The target was ribosome hibernation promoting factor: MQITIRGHHLSITPAIEENIRDRFTQMTKHIDQVNSMQVKLSKDHQLDKRSKKGSANHIAEAIVRLPGIELFAQASADDMYNAITKLTDKLKRQLDKHRKMQLDYQPMEILAT

The starting antibody Fv, numbered sequentially along its heavy (H:) and light (L:) chains, was: VH: EVQLQQSGAELVKPGASVKLSCTASGFDITNYLIHWVKQRPEKGLEWIGRINPDDGDTKYDPKFQDKATITADTSSNTAYLQLSSLTSEDTAVYYCAGSRFYEMGYWGQGTTLTVSS VL: DIQMTQSPASLSASVGETVTITCRASGNIDGWLAWYQQKQGKSPQLLVYNADELEDGVPSRFSGSGSGTQYSLKINSLQPEDFGSYYCQHEDSSPVTFGGGTKLEIK

In silico complex, binder last:
Amino acid sequence: MQITIRGHHLSITPAIEENIRDRFTQMTKHIDQVNSMQVKLSKDHQLDKRSKKGSANHIAEAIVRLPGIELFAQASADDMYNAITKLTDKLKRQLDKHRKMQLDYQPMEILAT
Amino acid sequence: EVQLQQSGAELVKPGASVKLSCTASGFDITNYLIHWVKQRPEKGLEWIGRINPDDGDTKYDPKFQDKATITADTSSNTAYLQLSSLTSEDTAVYYCAGSRFYEMGYWGQGTTLTVSS
Amino acid sequence: DIQMTQSPASLSASVGETVTITCRASGNIDGWLAWYQQKQGKSPQLLVYNADELEDGVPSRFSGSGSGTQYSLKINSLQPEDFGSYYCQHEDSSPVTFGGGTKLEIK
């Protein structure tokens, strides 16, 4: 599994890299095939005057490529570790939704063998 | 089939407001950033701003900060661009576009807005 | 804000020729650059992202290159369907900006 991590207006520290790799590995451990993952970490230099997210200047974004589909999410927070946590939570929701749609006639749980 | 379908052409008077729509089919807009781009004849492409429909976060070019309002309705899978206090300088084609990071891989067909007395 | 300077503004070429369009950023954009094609009366279409990666379905005669502040789009062996307008776009920071465009015309 290949995870590409790029920083934009910040340096990617070993601690941040380890955090990303650990969280993304756990997020995808039950997925049969993950083709690639690209992660972009950035820091917003300037806030929009109408934005309600005035202190959330750390941005984490990712593309997760599965066979036949790409999933994308973006999250922001007041520090990068919180932004990464929000990002993985959003991607996990999308992965779970994708799996449910592929199994939309799942046998009822009371009939499990 | 993935598609962004924009609302039809608008003819409006100066001083009015207009709200343009951009509806996605074949994908969920909460999985993308939705951008609005203005194109006047012979003027090229101008970025207005974008929304993250998942959480409502917006960013605008300062030139459009007091002109444009971008919103989204996730239940209808639709993004909107509202333009206020219209002048002849607002006459243009307006595109919506969906992006992964910020590269815009999906484009609507464009909506022509004409502001005329 | 980062400004994009695109050149040339217009270019005439024949089918089969190779052309190069350039784009200069006012500051380092670290390869966060995309190229778009727009045919007359149509929406723009993404050609290249991350400076040098082709979007799915784009012919291999298109190639992007560059780093830092200098970027190029090369079109080898022009085909009739390649004539139109081309735009670069950075995604380094807000606001996002486009280059002024290059109109590629048949000679």

All structures and changes in binding described here were computed, not measured.

The first step introduced L:P95V in CDR-L3. Benchmarked against the starting design, the variant ranked higher for predicted binding and became the reference. The proline had made no steady contact, and the valine only grazed target Gln46. Nearby, L:Asp30 gained packing and a hydrogen bond with target His8, L:Asp92 lost its packing there, and L:Glu91 exchanged a backbone hydrogen bond to target Lys40 for a salt bridge. Removing the rigid proline may have let the loops settle differently.

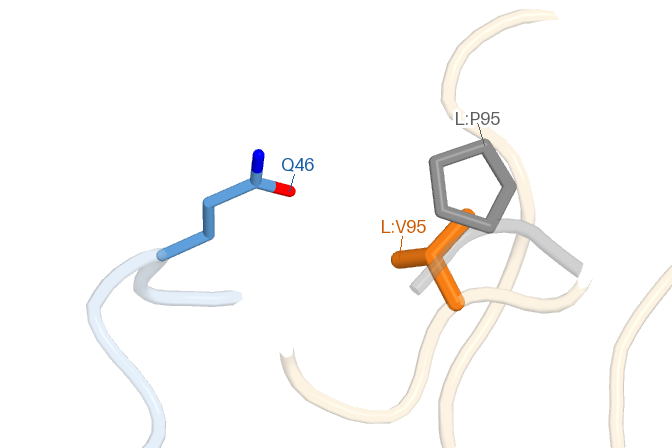
L:P95V near target Gln46, with the old side chain gray, the new one orange and target residues blue. Only one of the repeated predictions is pictured each time, with dashes for its possible hydrogen bonds; the text follows the consensus of the predictions, so the two can differ.

Predicted binding after L:S93Y was weaker, and the reference stood. The CDR-L3 serine had packed against target Asp44 and Gln46 and hydrogen-bonded to the backbone of His45. Tyrosine lay against target Ile59 instead, while the distant salt bridges of H:Asp28 and H:Asp55 disappeared. The ring was probably too bulky for the serine's place.

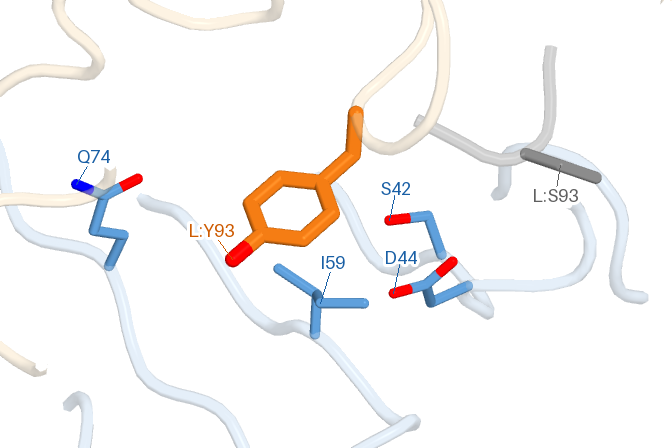
L:S93Y with target Ser42, Asp44, Ile59 and Gln74, the old binder overlaid on the new pose.

The complex with the H:S99M variant was predicted to bind far less tightly than the reference, so serine stayed. Both residues at this CDR-H3 position merely brushed target Phe72. Despite new contacts elsewhere, the same aspartate salt bridges were lost, as was the packing of H:Leu33 on Phe72. The longer side chain may have disturbed the neighbouring loops.

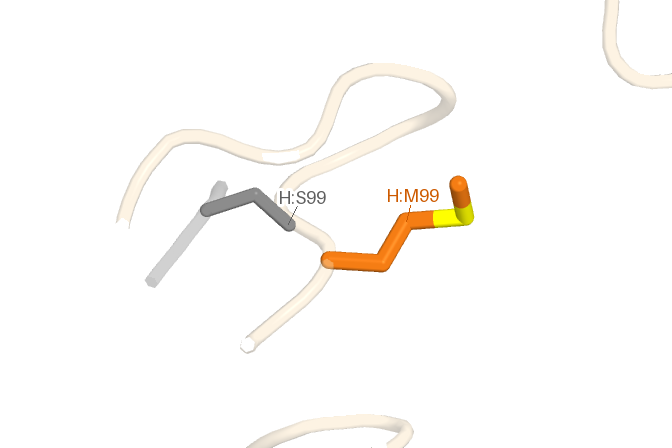
H:S99M, with no target residue close enough to be drawn.

At the adjacent position, H:R100G lowered predicted binding sharply and was discarded. Arginine had laid its long side chain against target Ile63 and Phe72 and formed a salt bridge with Glu70. Glycine could supply neither packing nor charge, and the pose shifted, which suggested that the arginine helped hold the antibody in place.

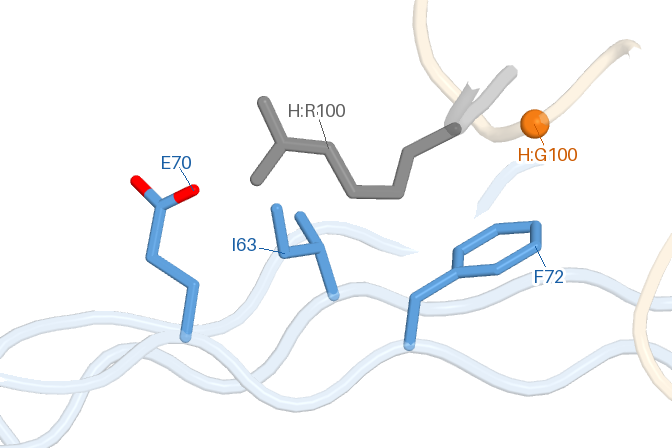
H:R100G with target Ile63, Glu70 and Phe72.

The next step combined H:F101V with L:S94D. Against the reference, the variant ranked far lower for predicted binding, and neither substitution was kept. H:Phe101 had covered a patch of target strands comprising Gln38, Lys40, Glu61, Ala62, Ile63 and Phe72, whereas L:Ser94 had only skimmed Ile59. The variant could not be placed reliably on the target. Loss of the ring was a plausible cause, but the two effects could not be separated.

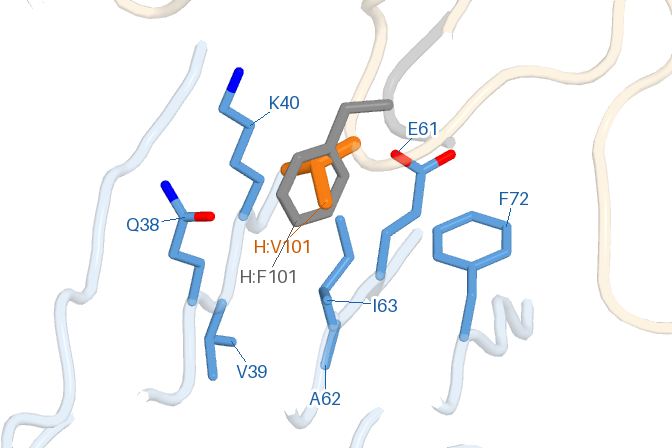
H:F101V with target Gln38, Lys40, Glu61, Ile63 and Phe72.

Binding after H:Y32R was predicted to be stronger, and this variant became the reference. The CDR-H1 tyrosine had made only glancing contact with target Phe72, while arginine hydrogen-bonded to the backbone of target Glu70. A long, positive hydrogen-bond donor seemed to suit this acidic spot, outweighing small losses such as the packing of H:Arg100 on Phe72.

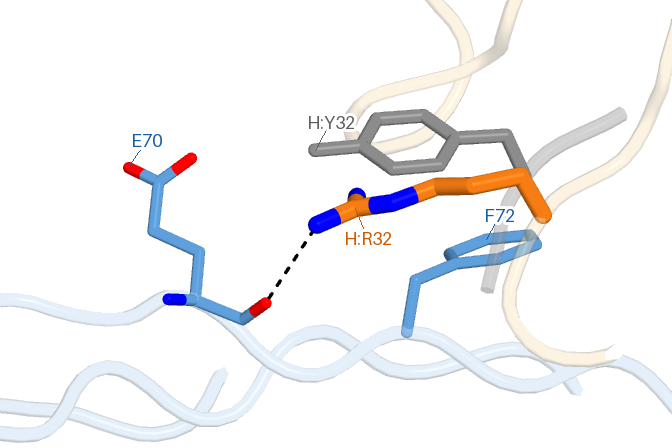
H:Y32R with target Glu70 and Phe72.

With H:L33I, the modelled complex bound far less tightly than the reference, and leucine was retained. It had packed against target Phe72 and Gln74, but isoleucine scarcely reached Gln74. The hydrogen bonds from H:Arg32 and H:Asn52 to the target backbone also vanished. Because these isomers differ in where they branch, shape evidently mattered more than hydrophobicity alone.

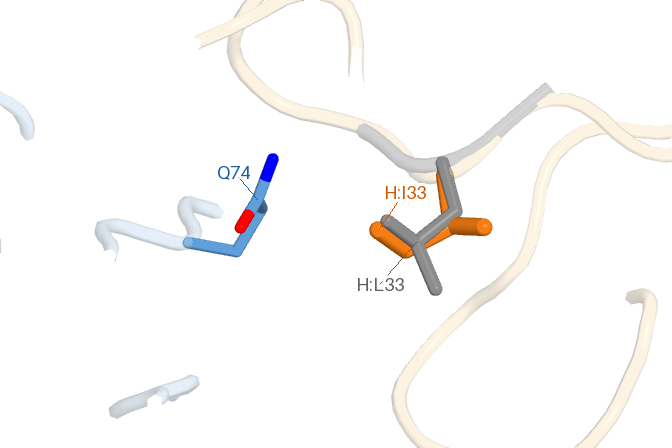
H:L33I with target Gln74, the old binder overlaid on the new pose.

In CDR-L3, L:D92G kept predicted binding about steady and was not adopted. Glycine gave up most of the aspartate's packing against target His8, but L:Glu91 gained a backbone hydrogen bond to that histidine, perhaps in compensation.

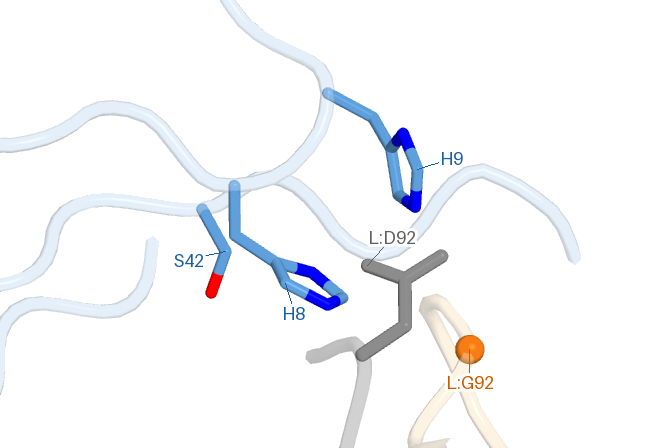
L:D92G with target His8, His9 and Ser42.

Benchmarked against the reference, the L:W32F variant ranked about equally for predicted binding, and tryptophan stayed. Both rings at this CDR-L1 position packed against target Arg6, His8 and Lys40, so the smaller aromatic apparently covered enough of that surface.

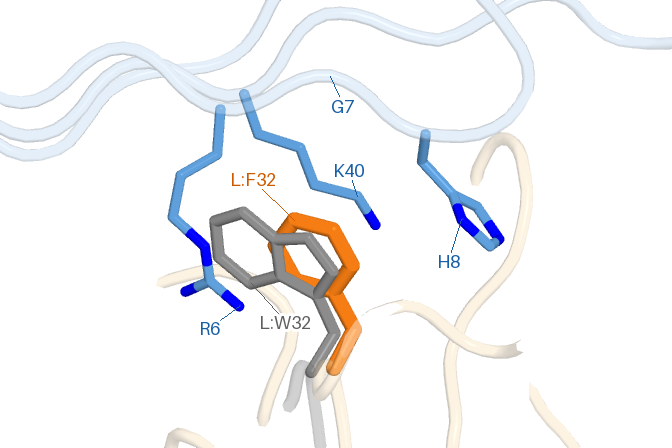
L:W32F with target Arg6, Gly7, His8 and Lys40.

Predicted binding after L:D92G together with L:S93G was about the same, leaving the reference unchanged. Packing on target His8 again faded. In the current reference, L:Ser93 had hydrogen-bonded to the backbone of target Lys43 and packed against Asp44. Glycine kept only light contacts, while L:Ser94 gained a hydrogen bond to Asp44. Position 93 thus seemed to tolerate losing its side chain better than gaining a ring.

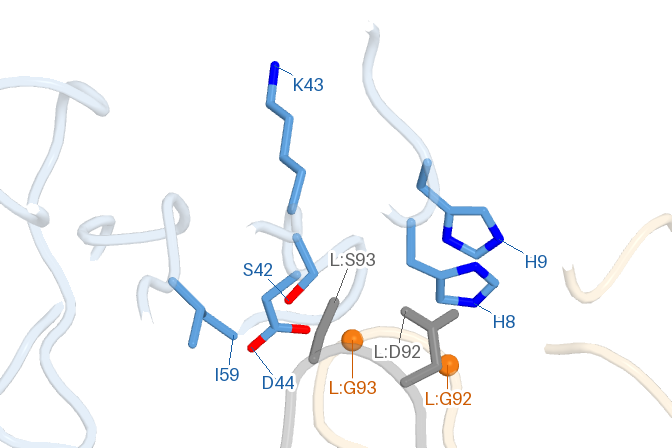
L:D92G and L:S93G with target His8, His9, Ser42, Lys43, Asp44 and Ile59.

The complex with the L:G31E variant was predicted to bind about as tightly as the reference, and the substitution was not kept. The CDR-L1 glycine had lacked any steady contact, whereas glutamate formed a salt bridge with target Arg6. Such a pair may only repay the cost of stripping water from its charges.

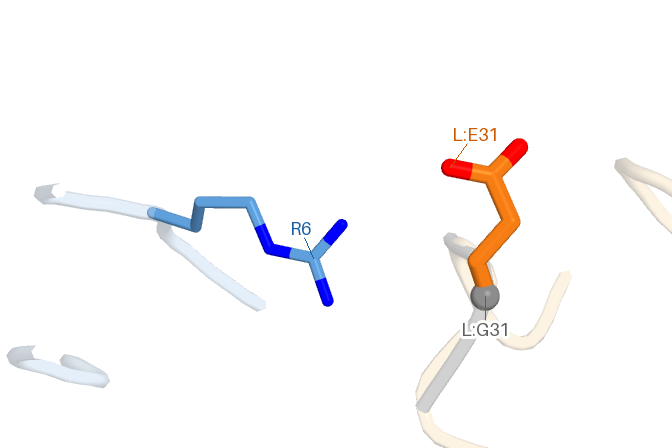
L:G31E with target Arg6.

Back in CDR-H3, H:F101L lowered predicted binding greatly and was rejected. Leucine still packed against target Gln38, Glu61, Ala62 and Ile63, but no longer against Lys40 or Phe72, and H:Asn52 lost its hydrogen bond. Made alone, this substitution suggested that the patch needed the breadth of the flat phenyl ring.

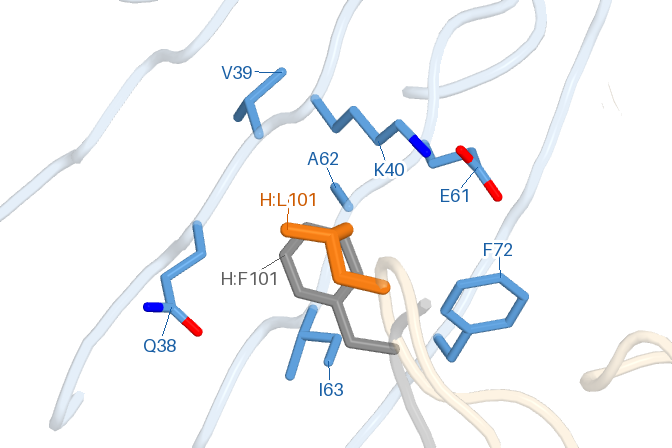
H:F101L with target Gln38, Lys40, Glu61, Ala62, Ile63 and Phe72.

Compared with the reference, the H:D55Y variant ranked far lower for predicted binding, so aspartate remained. This CDR-H2 residue had formed a salt bridge with Lys90 on a target helix, and the neutral tyrosine found no steady partner. H:Leu33 and H:Asn52 also let go of target Gln74, and H:Asp28 of Lys97. The charge pair probably steadied this side of the interface.

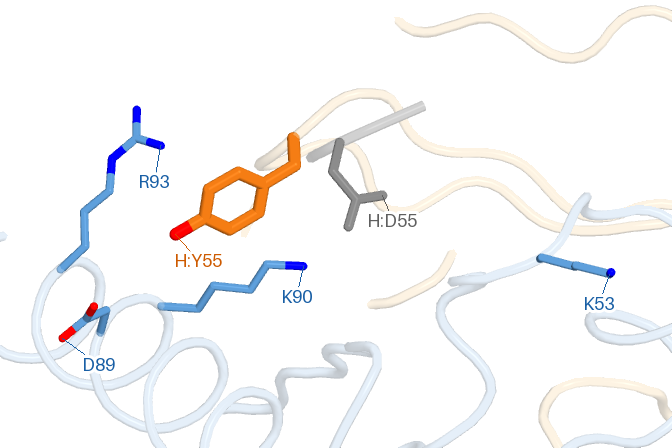
H:D55Y with target Lys53, Asp89, Lys90 and Arg93.

Binding after H:R50G combined with H:F101Y was predicted to be much weaker, and both were dropped. Glycine removed the hydrogen bond from CDR-H2 to target Gln74. Tyrosine left the phenylalanine's patch and packed against target Arg65, while H:Tyr102 moved onto Gln38, Lys40 and Glu61. The added hydroxyl may have fitted poorly, but either substitution could have caused the loss.

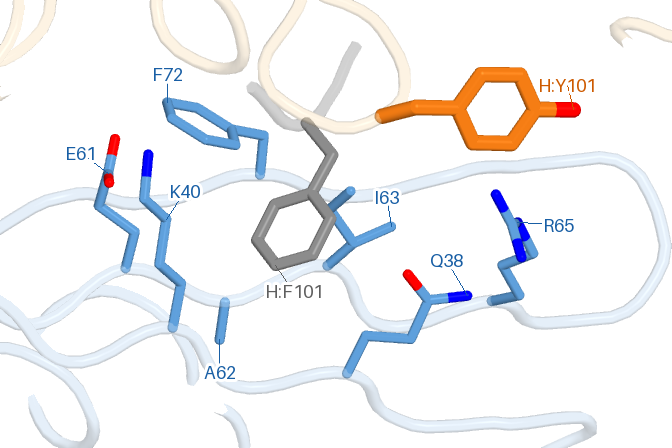
H:F101Y with target Gln38, Lys40, Glu61, Ile63, Arg65 and Phe72.

The modelled complex with the H:N52E variant bound far less tightly than the reference, and asparagine was kept. Like the asparagine, glutamate hydrogen-bonded to the backbone of target Gln74, and it added packing there and a salt bridge to Lys90. However, H:Asp54 lost its own bridge to that lysine, and H:Tyr60 its packing on target Arg50. Another acid beside H:Asp54 and H:Asp55 may have crowded CDR-H2 with negative charge, although the contacts alone did not explain so large a drop.

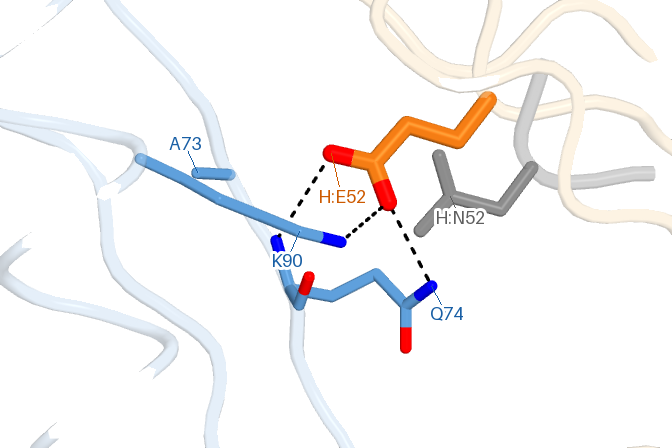
H:N52E with target Ala73, Gln74 and Lys90.

Together, H:N31I and L:V96L raised predicted binding, and the variant became the reference. In CDR-H1, asparagine had packed against target Gln94. Isoleucine kept that contact, added packing on Leu71, and formed a hydrogen bond between its own backbone and that of Phe72. Neither residue at L:96 touched the target steadily. A hydrophobic side chain against Leu71 offered a plausible explanation, but neither substitution was tested alone.

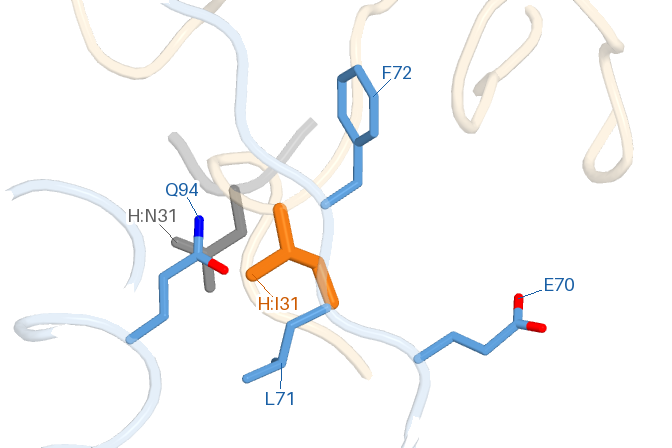
H:N31I with target Glu70, Leu71, Phe72 and Gln94.

This variant was the best overall, carrying L:P95V, H:Y32R, H:N31I and L:V96L. It ranked far above the starting design for predicted binding, with a confidently modelled interface in which H:Arg32 also formed a salt bridge with target Glu70.

Its sequence was: VH: EVQLQQSGAELVKPGASVKLSCTASGFDITIRLIHWVKQRPEKGLEWIGRINPDDGDTKYDPKFQDKATITADTSSNTAYLQLSSLTSEDTAVYYCAGSRFYEMGYWGQGTTLTVSS VL: DIQMTQSPASLSASVGETVTITCRASGNIDGWLAWYQQKQGKSPQLLVYNADELEDGVPSRFSGSGSGTQYSLKINSLQPEDFGSYYCQHEDSSVLTFGGGTKLEIK

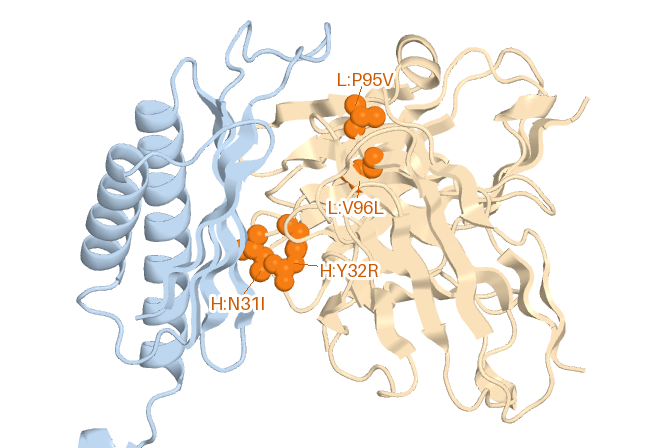
The whole final complex, with the target pale blue, the binder pale orange and side chains that differ from the start shown as orange spheres.

The predictions favored a binder that fitted closely over the target strands around Ile63 and Phe72, with phenylalanine at H:101 and leucine at H:33. They favored arginines at H:100 and H:32 facing target Glu70, aspartate at H:55 alongside H:Asp54 facing Lys90, and neutral asparagine at H:52 against the backbone of Gln74. Isoleucine at H:31, beside target Leu71, was favored in combination with leucine at L:96. In the light chain, valine was preferred to proline at L:95, either aromatic tested served at L:32, and L:92 and L:93 tolerated glycine.

The changes to avoid were shrinking H:100 or H:101, altering the branching at H:33, enlarging the serines at H:99 or L:93, replacing the charge at H:55 with a ring, and adding an acid at H:52. A new salt bridge was not enough by itself to improve predicted binding, as the glutamates at L:31 and H:52 showed.